The target was an ASCH domain-containing protein from Aeromicrobium.

Target sequence: MTFTLRAGDRVMVNGRLRNVTALDAVWAPRVRDRLVELARVRSTTTYGALKEDLGLPHPANGFGRILDLVAEDCRRRQEPRLDALVVTVEHDEVGAGHGEGAAAQREKVYAHWV

Starting antibody Fv, numbered sequentially along each chain (H: marks heavy-chain residues, L: light-chain residues, and target residues have no prefix): VH: QVQLQESGAEVMKPGASVKISCKATGYSFADYSMEWMKQRPGGGLEYIGEIIPLVSNTYYNEKFKGKATFTADTSSNTAYMQLSSLTSEDSAVYYCARLTNPGEYWGQGTTLTVSS VL: DIELTQSPATLSVTPGDSVSLSCRASQSVVNFLHWYQQKSHEPPRLLIKYASELASGIPSRFSGSGSGTDFTLSINSVETEDFGMYFCGQSFNRLITFGGGTKLEIK

Computed backbone of the complex, before any changes:
């Protein structure tokens, strides 16, 4: 596991205490690794593309929790938030848990990994 | 209260295999990662790897790939580590642990002695 | 692999002394550095997590400091039950690694 969070860990994310599930612990590290690859080439992706590329088993409404865990891992590592690379089809910002300045956050990510 | 109970000490011949068990009580065994550590005489600790019992997902320290194999039986709340092709370098105390927050729990250790 | 180097290897003290143990990482682990105590024939016991957070049930005479590559465990007024081995361990990478340990022994 290339991730700071283990199955069963309790973590505070967006003001809520969450348990890292077994599926989260398998798939969040893989999402992180893919986002690092994209960061190195100054790219973005969408949830749909990630799900297809990695074969994520989570339902669509569970994807936000995976991104929140990736963001928390980044925070713990003192790295820019990789979840900022996941954009909607409509070019909206990453979901409600992202925070302000998604484009600025993406530039920090690129500066860190490129 | 969380408890990890390991199987008893083992004395083995070179070339054999051994299976060490770790029975968990006091928490939802299947939902928590379980880690394995080796401690040689003289005190050095090494991380062998981990298993997520619910889905049998494993990670191994490269040093132990081909040496250690993790399994878990969620019906008996028991994790297993098999060590193969034993040599004297495998003589150590082996710990299972649950390192997840908020609490950290370790088994009592299983002493393995490999002698010819 | 992230290598952890502990110093000194052995520290001989009299009960009541205050001591500091060092752990140096080969690369930054941020604050993902944990301290353990181990007595003979027992599993390790977590003392300090995340460089400075006292683990549940651990006496306040134990404290941790540092970040990045340089970490210190301090014991204020060593008690007789404190003698034993002390290890640092890091969890910044998936591959957990440990220091070689410091033996705290009675002078």

All structures and outcomes described here came from computation, and no affinity was measured.

The first design carried the replacement H:Asn57→Val, and predicted binding was improved over the starting antibody. This position in CDR-H2 lay against Val26, on a helix of the target, both before and after the change. Asparagine offered a polar amide to a side chain that cannot form hydrogen bonds, whereas valine offered hydrocarbon of similar size, so the gain probably came from a better hydrophobic match. This design became the parent sequence, meaning the best so far and the basis for further replacements.

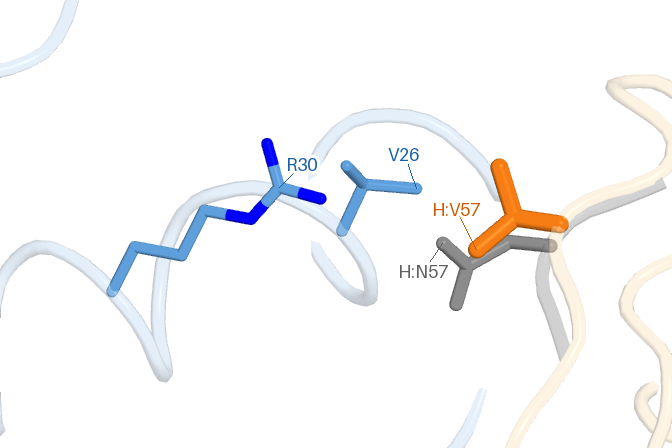
H:Asn57→Val beside target residues Val26 and Arg30, with the old side chain in gray, the new one in orange and the target's residues in blue. Dashes in these pictures mark polar contacts in a single prediction; the text counts only contacts that most of the models share.

H:Tyr32→Phe, in CDR-H1, improved predicted binding relative to that parent. Both rings rested against Gly8, a strand residue whose lack of a side chain lets a flat group approach the backbone closely. The replacement removed only the hydroxyl, which had made no hydrogen bond to the target. The site may have preferred the less polar ring, although the unchanged contact did not reveal why. H:Phe32 joined H:Val57 in the parent sequence.

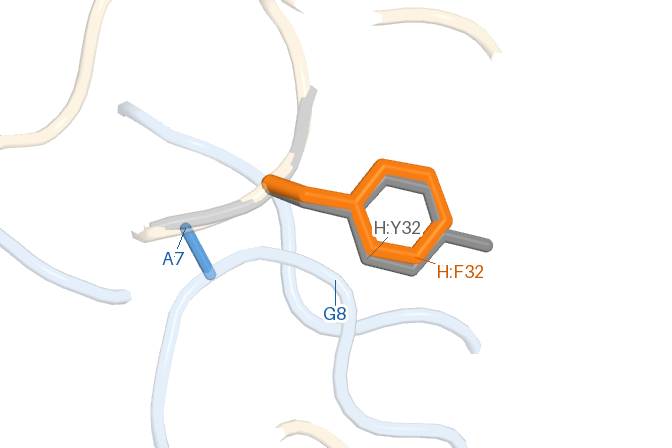
H:Tyr32→Phe, shown with Ala7 and Gly8 of the target.

With H:Glu35→Asp/L:Asn93→Glu, predicted binding was essentially unchanged. The shorter aspartate in CDR-H1 kept the salt bridge that glutamate had made with Arg6, a loop residue of the target. In CDR-L3, L:Asn93 had only grazed Thr2 and Arg77, and the glutamate found no lasting partner. Nearby, the H:Ser33 side chain lost its hydrogen bond to the Ala7 backbone, and H:Ile52 lost contact with Ala25. Keeping the charge at one position and altering a marginal contact at the other appeared tolerable, though opposing effects could have cancelled. The parent sequence stayed as it was.

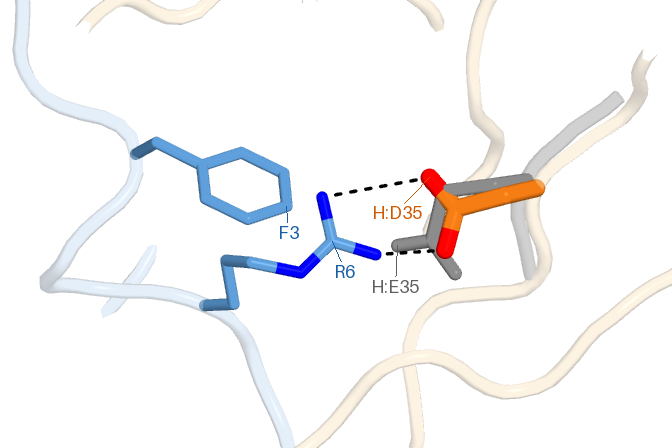
H:Glu35→Asp, shown with target residues Phe3 and Arg6.

The pair H:Phe32→Val/H:Val57→Ser greatly reduced predicted binding. H:Val32 still touched Gly8, but with a small branched group in place of a broad ring. H:Ser57 hardly reached Val26, where valine had sat snugly. Both replacements took nonpolar surface out of the interface, which is a plausible cause, but this design could not show how the loss was divided between them. Neither was kept.

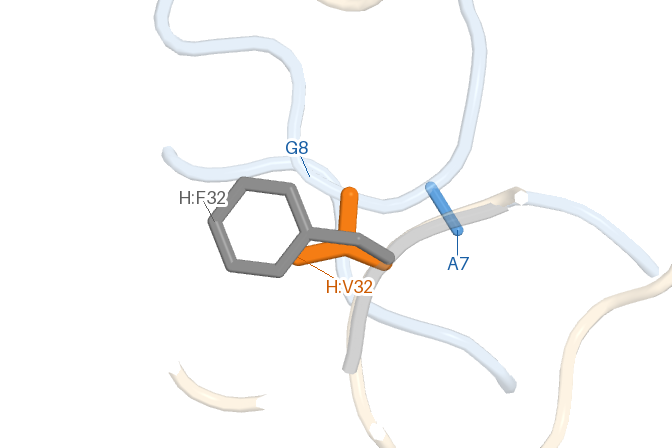
H:Phe32→Val next to Ala7 and Gly8 of the target.

Predicted binding also fell sharply with H:Phe32→Leu alone, and the design was dropped. Phenylalanine had covered Gly8, but with leucine the complex could not be modelled reliably, so no new contacts could be assigned. Leucine is hydrophobic and fairly large, which suggested that hydrophobicity was not enough here. Taken with the tyrosine and valine designs, the result pointed to a preference for a flat aromatic ring over the glycine.

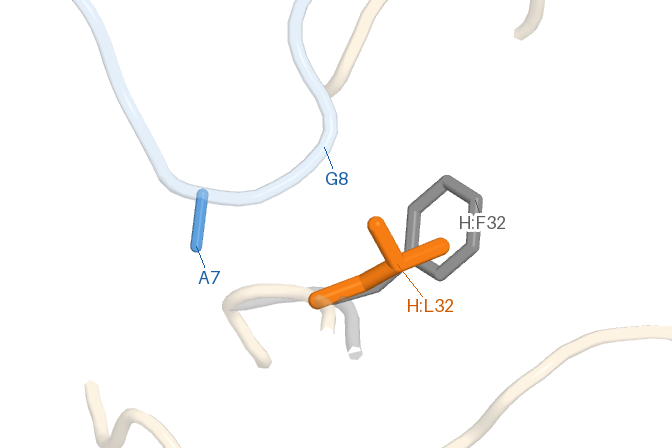
H:Phe32→Leu, with target residues Ala7 and Gly8.

L:Tyr50→Gly, in CDR-L2, reduced predicted binding. The tyrosine had formed a hydrogen bond with Arg76, on a second helix of the target, and glycine maintained no contact at all. In the heavy chain, H:Thr100 also shifted its contact from Gly8 to Arg6. Loss of the side chain that reached Arg76 was the simplest explanation, though the added backbone flexibility of glycine may have contributed. The parent sequence retained its tyrosine.

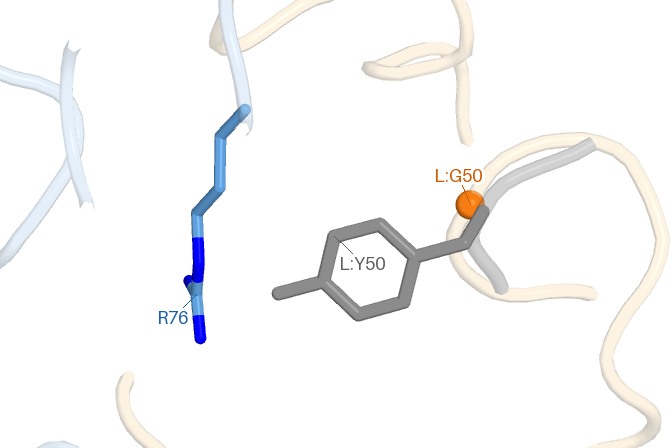
L:Tyr50→Gly and the target's Arg76.

The design with H:Thr100→Pro/L:Val30→Tyr showed a large reduction in predicted binding. In the parent sequence, H:Thr100 of CDR-H3 lay along Gly8 and Asp9, while L:Val30 of CDR-L1 sat against Arg77 and Gln78. The new design gave no dependable bound structure. Proline restricts the backbone and could have distorted CDR-H3 where it met the target strand, and tyrosine could have been too bulky for the space that valine filled. Either or both might have been responsible, and both were discarded.

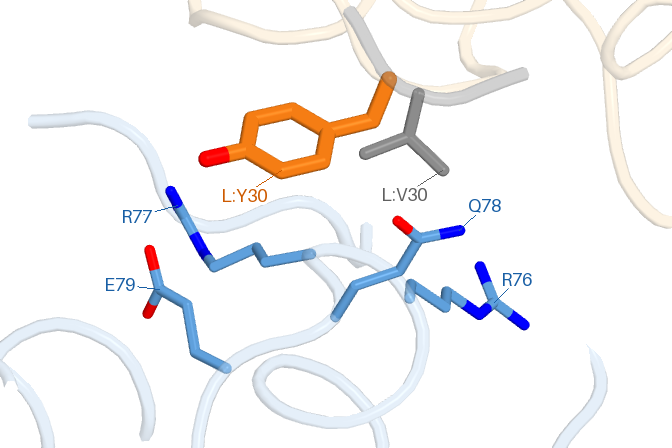
L:Val30→Tyr, shown with target residues Arg76, Arg77, Gln78 and Glu79.

After H:Val55→Tyr in CDR-H2, predicted binding was greatly reduced. The tyrosine still contacted Ala22, as the valine had, but the antibody as a whole sat differently on the target. An alanine on a helix allows a close approach by a compact side chain, and the much larger ring probably could not fit in the original arrangement. H:Val55 remained in the parent sequence.

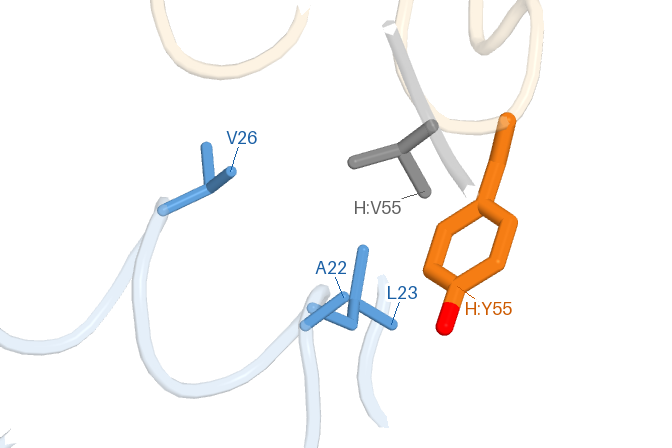
H:Val55→Tyr beside Ala22, Leu23 and Val26 of the target.

Another steep reduction in predicted binding followed H:Asn101→Ile. This CDR-H3 asparagine had tied the loop to the target strand, with its backbone hydrogen bonded to Asp9 and both its backbone and side chain bonded to the backbone of Arg10. With isoleucine, the position of the antibody was too uncertain to interpret. Isoleucine has no polar side-chain group, and its branching near the backbone may also have disturbed the main-chain bonds. The replacement was not carried forward.

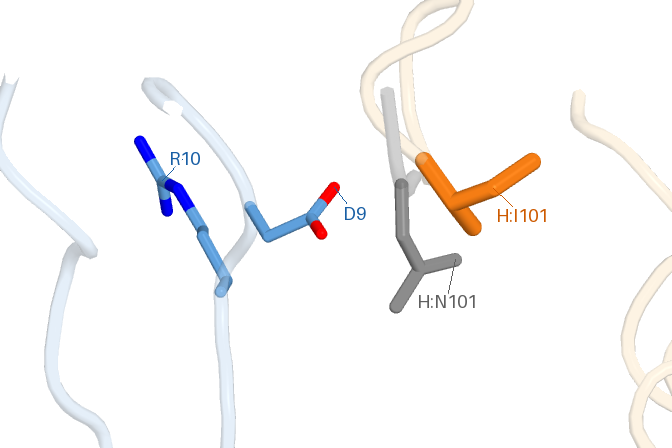
H:Asn101→Ile, with target residues Asp9 and Arg10.

H:Glu50→Arg reduced predicted binding by a wide margin and was rejected. The glutamate in CDR-H2 had formed a salt bridge with Arg6, alongside H:Glu35, and no trustworthy complex emerged once its charge was reversed. The replacement would have removed an attraction and put a long, positive side chain beside the target's arginine. This was consistent with Arg6 being an anchor that needed an acidic pocket.

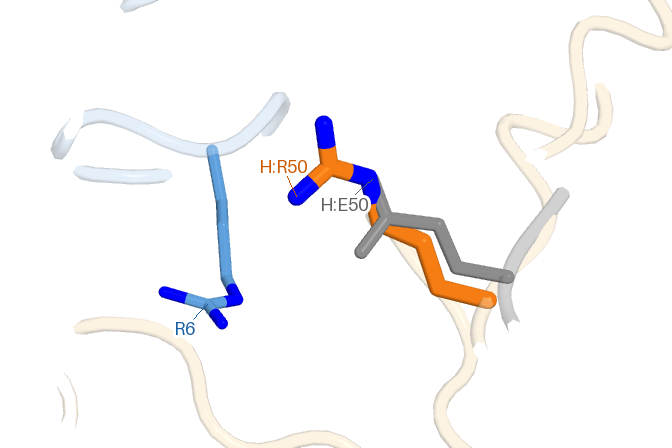
H:Glu50→Arg and Arg6 of the target.

For H:Ile52→Met, predicted binding was again greatly reduced. The isoleucine in CDR-H2 had nestled among Ala7, Ala22 and Ala25, spanning the target's loop and helix. The methionine design could not be placed on the target with any certainty. Both residues are hydrophobic, so shape was the likely difference: a compact, branched side chain may have suited this alanine-lined site better than a long, flexible one. The isoleucine was kept.

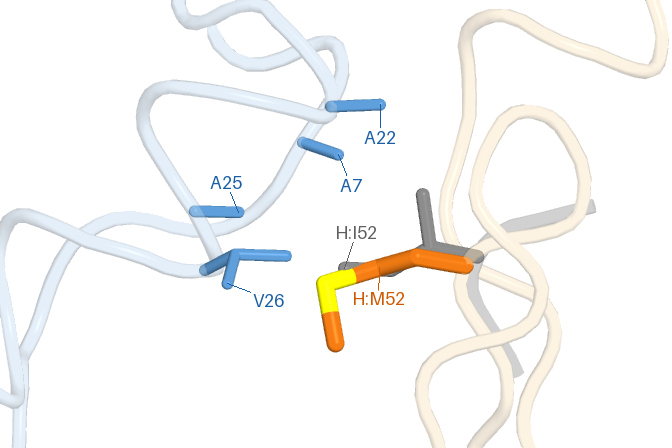
H:Ile52→Met among target residues Ala7, Ala22, Ala25 and Val26.

The conservative replacement H:Val55→Ile reduced predicted binding, though less severely than tyrosine had at the same position. Isoleucine preserved the contact with Ala22, but neighboring H:Ile52 no longer reached Ala25. One extra carbon may have been enough to nudge CDR-H2 away from the helix. Both larger residues had now fared worse than valine, suggesting little spare room, and the parent sequence was left alone.

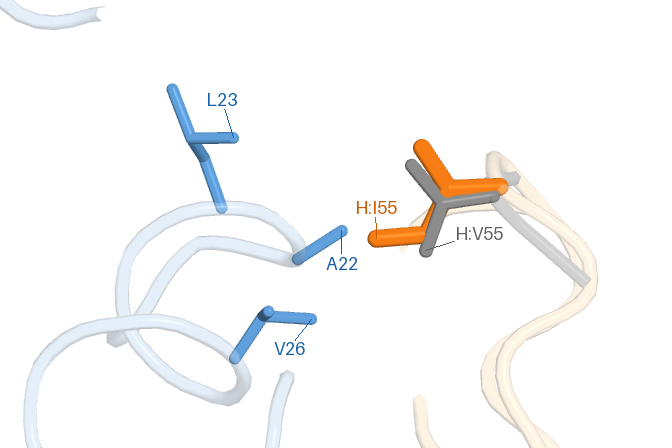
H:Val55→Ile, shown with Ala22, Leu23 and Val26 of the target.

Combining H:Pro102→Glu/L:Phe92→Leu improved predicted binding. In CDR-H3, proline had simply rested against Arg10, whereas glutamate kept that contact and added a salt bridge. In CDR-L3, leucine stayed against Arg77 as phenylalanine had, and its backbone now formed a hydrogen bond with that arginine. Elsewhere, H:Tyr59 came into contact with Met1 and H:Asn101 settled against Asp9. In exchange, hydrogen bonds from the H:Asp31 backbone to Gly8 and from the H:Ser33 side chain to Ala7 disappeared, as did the contact of H:Thr100 with Asp9. Better polar pairing with the arginines plausibly outweighed these losses, but neither replacement was tested alone. Both entered the parent sequence.

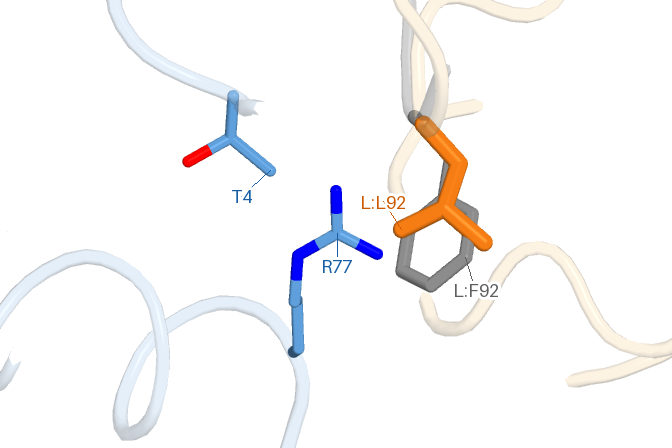
L:Phe92→Leu, with target residues Thr4 and Arg77.

Against the new parent sequence, H:Asn101→Ser/L:Phe32→Tyr reduced predicted binding. Serine preserved the hydrogen bonds to Asp9 and to the Arg10 backbone, but no longer packed against Asp9. In CDR-L1, phenylalanine had touched Thr4 and Arg76; tyrosine stayed against Arg76 and gained a hydrogen bond to it, but left Thr4. The hydrogen bonds of H:Asp31 to Gly8 and of the H:Ser33 side chain to Ala7 returned. Lost packing at either position might have outweighed the added bonds, and the pair was not adopted.

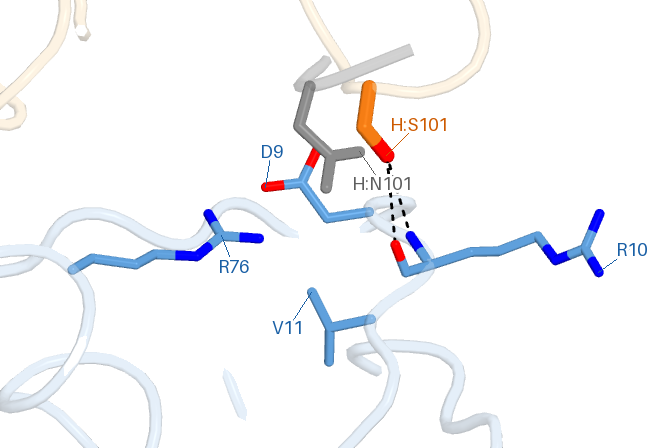
H:Asn101→Ser, shown with target residues Asp9, Arg10, Val11 and Arg76.

H:Ser33→Tyr led to a large drop in predicted binding. The serine in CDR-H1 had sat close enough to Ala7 for their backbones to form a hydrogen bond, and the tyrosine design yielded no credible binding arrangement. A rigid ring probably lacked room where the two main chains met, close to the pocket for Arg6. The parent sequence kept its serine.

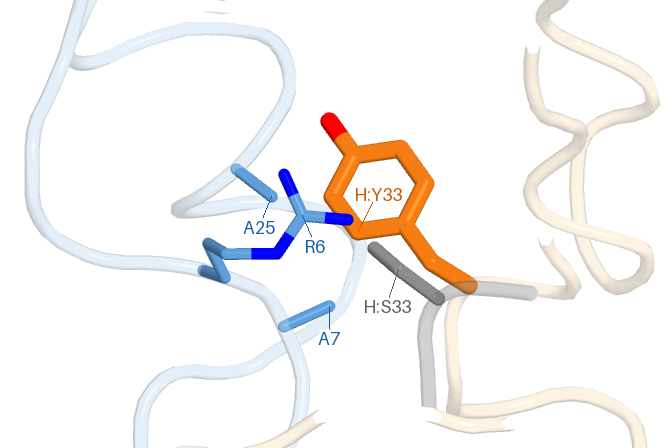
H:Ser33→Tyr near Arg6, Ala7 and Ala25 of the target.

At the same position, H:Ser33→Arg reduced predicted binding, although by less than tyrosine. Arginine kept the main-chain bond to Ala7, and its side chain added hydrogen bonds to the backbones of Arg6 and Ala7 and a salt bridge with Asp9. H:Tyr47 also gained a hydrogen bond to Arg6, and H:Ile52 touched Ala7. However, the new positive charge pressed against Arg6. The salt bridge from H:Glu102 to Arg10 was lost, along with the contacts of H:Ile52 with Ala25 and H:Tyr59 with Met1. Repulsion and crowding seemed to cost more than the new bonds supplied, and serine was retained.

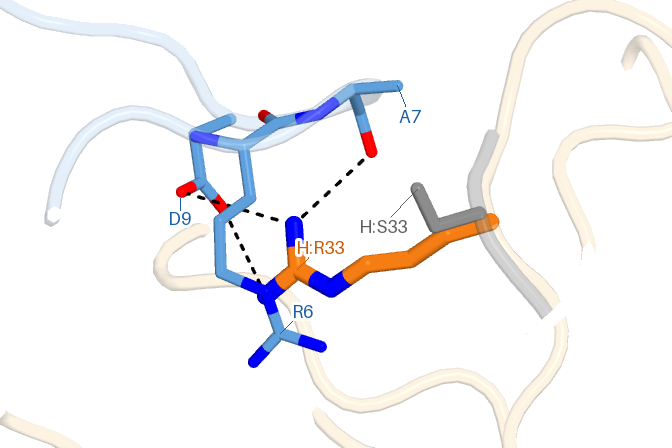
H:Ser33→Arg, with target residues Arg6, Ala7 and Asp9.

When L:Phe32→Tyr was made on its own, predicted binding was reduced. As before, tyrosine formed a hydrogen bond with Arg76 and gave up Thr4. New hydrogen bonds linked L:Asn93 to Arg77, the L:Arg94 backbone to Phe3 and the H:Ser33 side chain to Ala7, while the bond from the L:Leu92 backbone to Arg77 disappeared. The contacts did not clearly explain the outcome, though the hydroxyl may have displaced a ring that fitted better between Thr4 and Arg76. This replacement could therefore have accounted for the reduction seen with H:Asn101→Ser/L:Phe32→Tyr, leaving the effect of that serine unresolved. It was not kept.

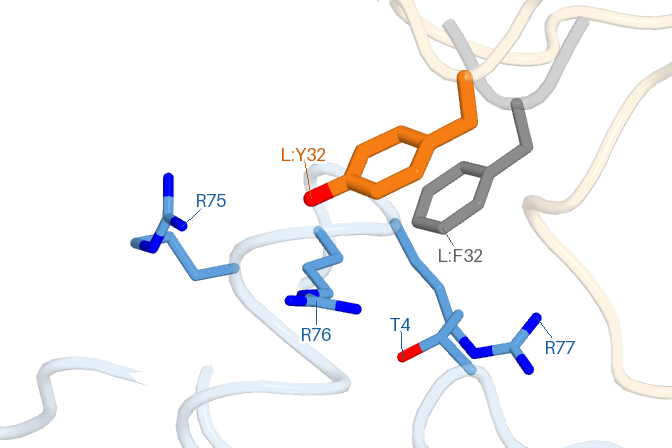
L:Phe32→Tyr, shown with Thr4, Arg75, Arg76 and Arg77 of the target.

The best design overall was the last parent sequence, H:Tyr32→Phe/H:Asn57→Val/H:Pro102→Glu/L:Phe92→Leu. Its predicted binding was greatly improved over the starting antibody, and its interface was modelled with confidence.

Final sequence: VH: QVQLQESGAEVMKPGASVKISCKATGYSFADFSMEWMKQRPGGGLEYIGEIIPLVSVTYYNEKFKGKATFTADTSSNTAYMQLSSLTSEDSAVYYCARLTNEGEYWGQGTTLTVSS VL: DIELTQSPATLSVTPGDSVSLSCRASQSVVNFLHWYQQKSHEPPRLLIKYASELASGIPSRFSGSGSGTDFTLSINSVETEDFGMYFCGQSLNRLITFGGGTKLEIK

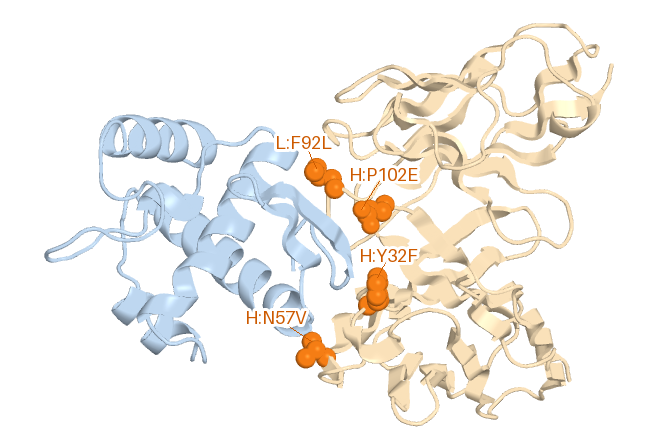
The whole final complex, with the target in pale blue, the antibody in pale orange and the side chains that differ from the start as orange spheres.

Along the target segment from Arg6 to Arg10, the predictions favored acidic partners for the arginines and a close fit to the backbone. Arg6 was held by H:Glu50 and H:Glu35, with aspartate apparently tolerated at the latter position. Arg10 paired with H:Glu102, whose benefit was seen only together with L:Leu92. Between them, the preferred residues were a small H:Ser33 at Ala7, an aromatic H:Phe32 over Gly8 and a polar H:Asn101 bonded to Asp9 and Arg10.

On the helix bearing Ala22, Ala25 and Val26, the predictions favored compact, branched hydrophobic side chains, namely H:Ile52, H:Val55 and H:Val57. Around Arg76 and Arg77, they favored the hydrogen-bonding L:Tyr50 and the nonpolar L:Phe32, with L:Val30 and L:Leu92 completing that surface. They argued against positive charge near Arg6, extra bulk at H:Ser33 or H:Val55, aliphatic residues in place of H:Phe32, a flexible chain in place of H:Ile52 and a hydrophobic residue in place of H:Asn101. Extra hydrogen bonds did not reliably improve predicted binding when they came at the expense of existing contacts.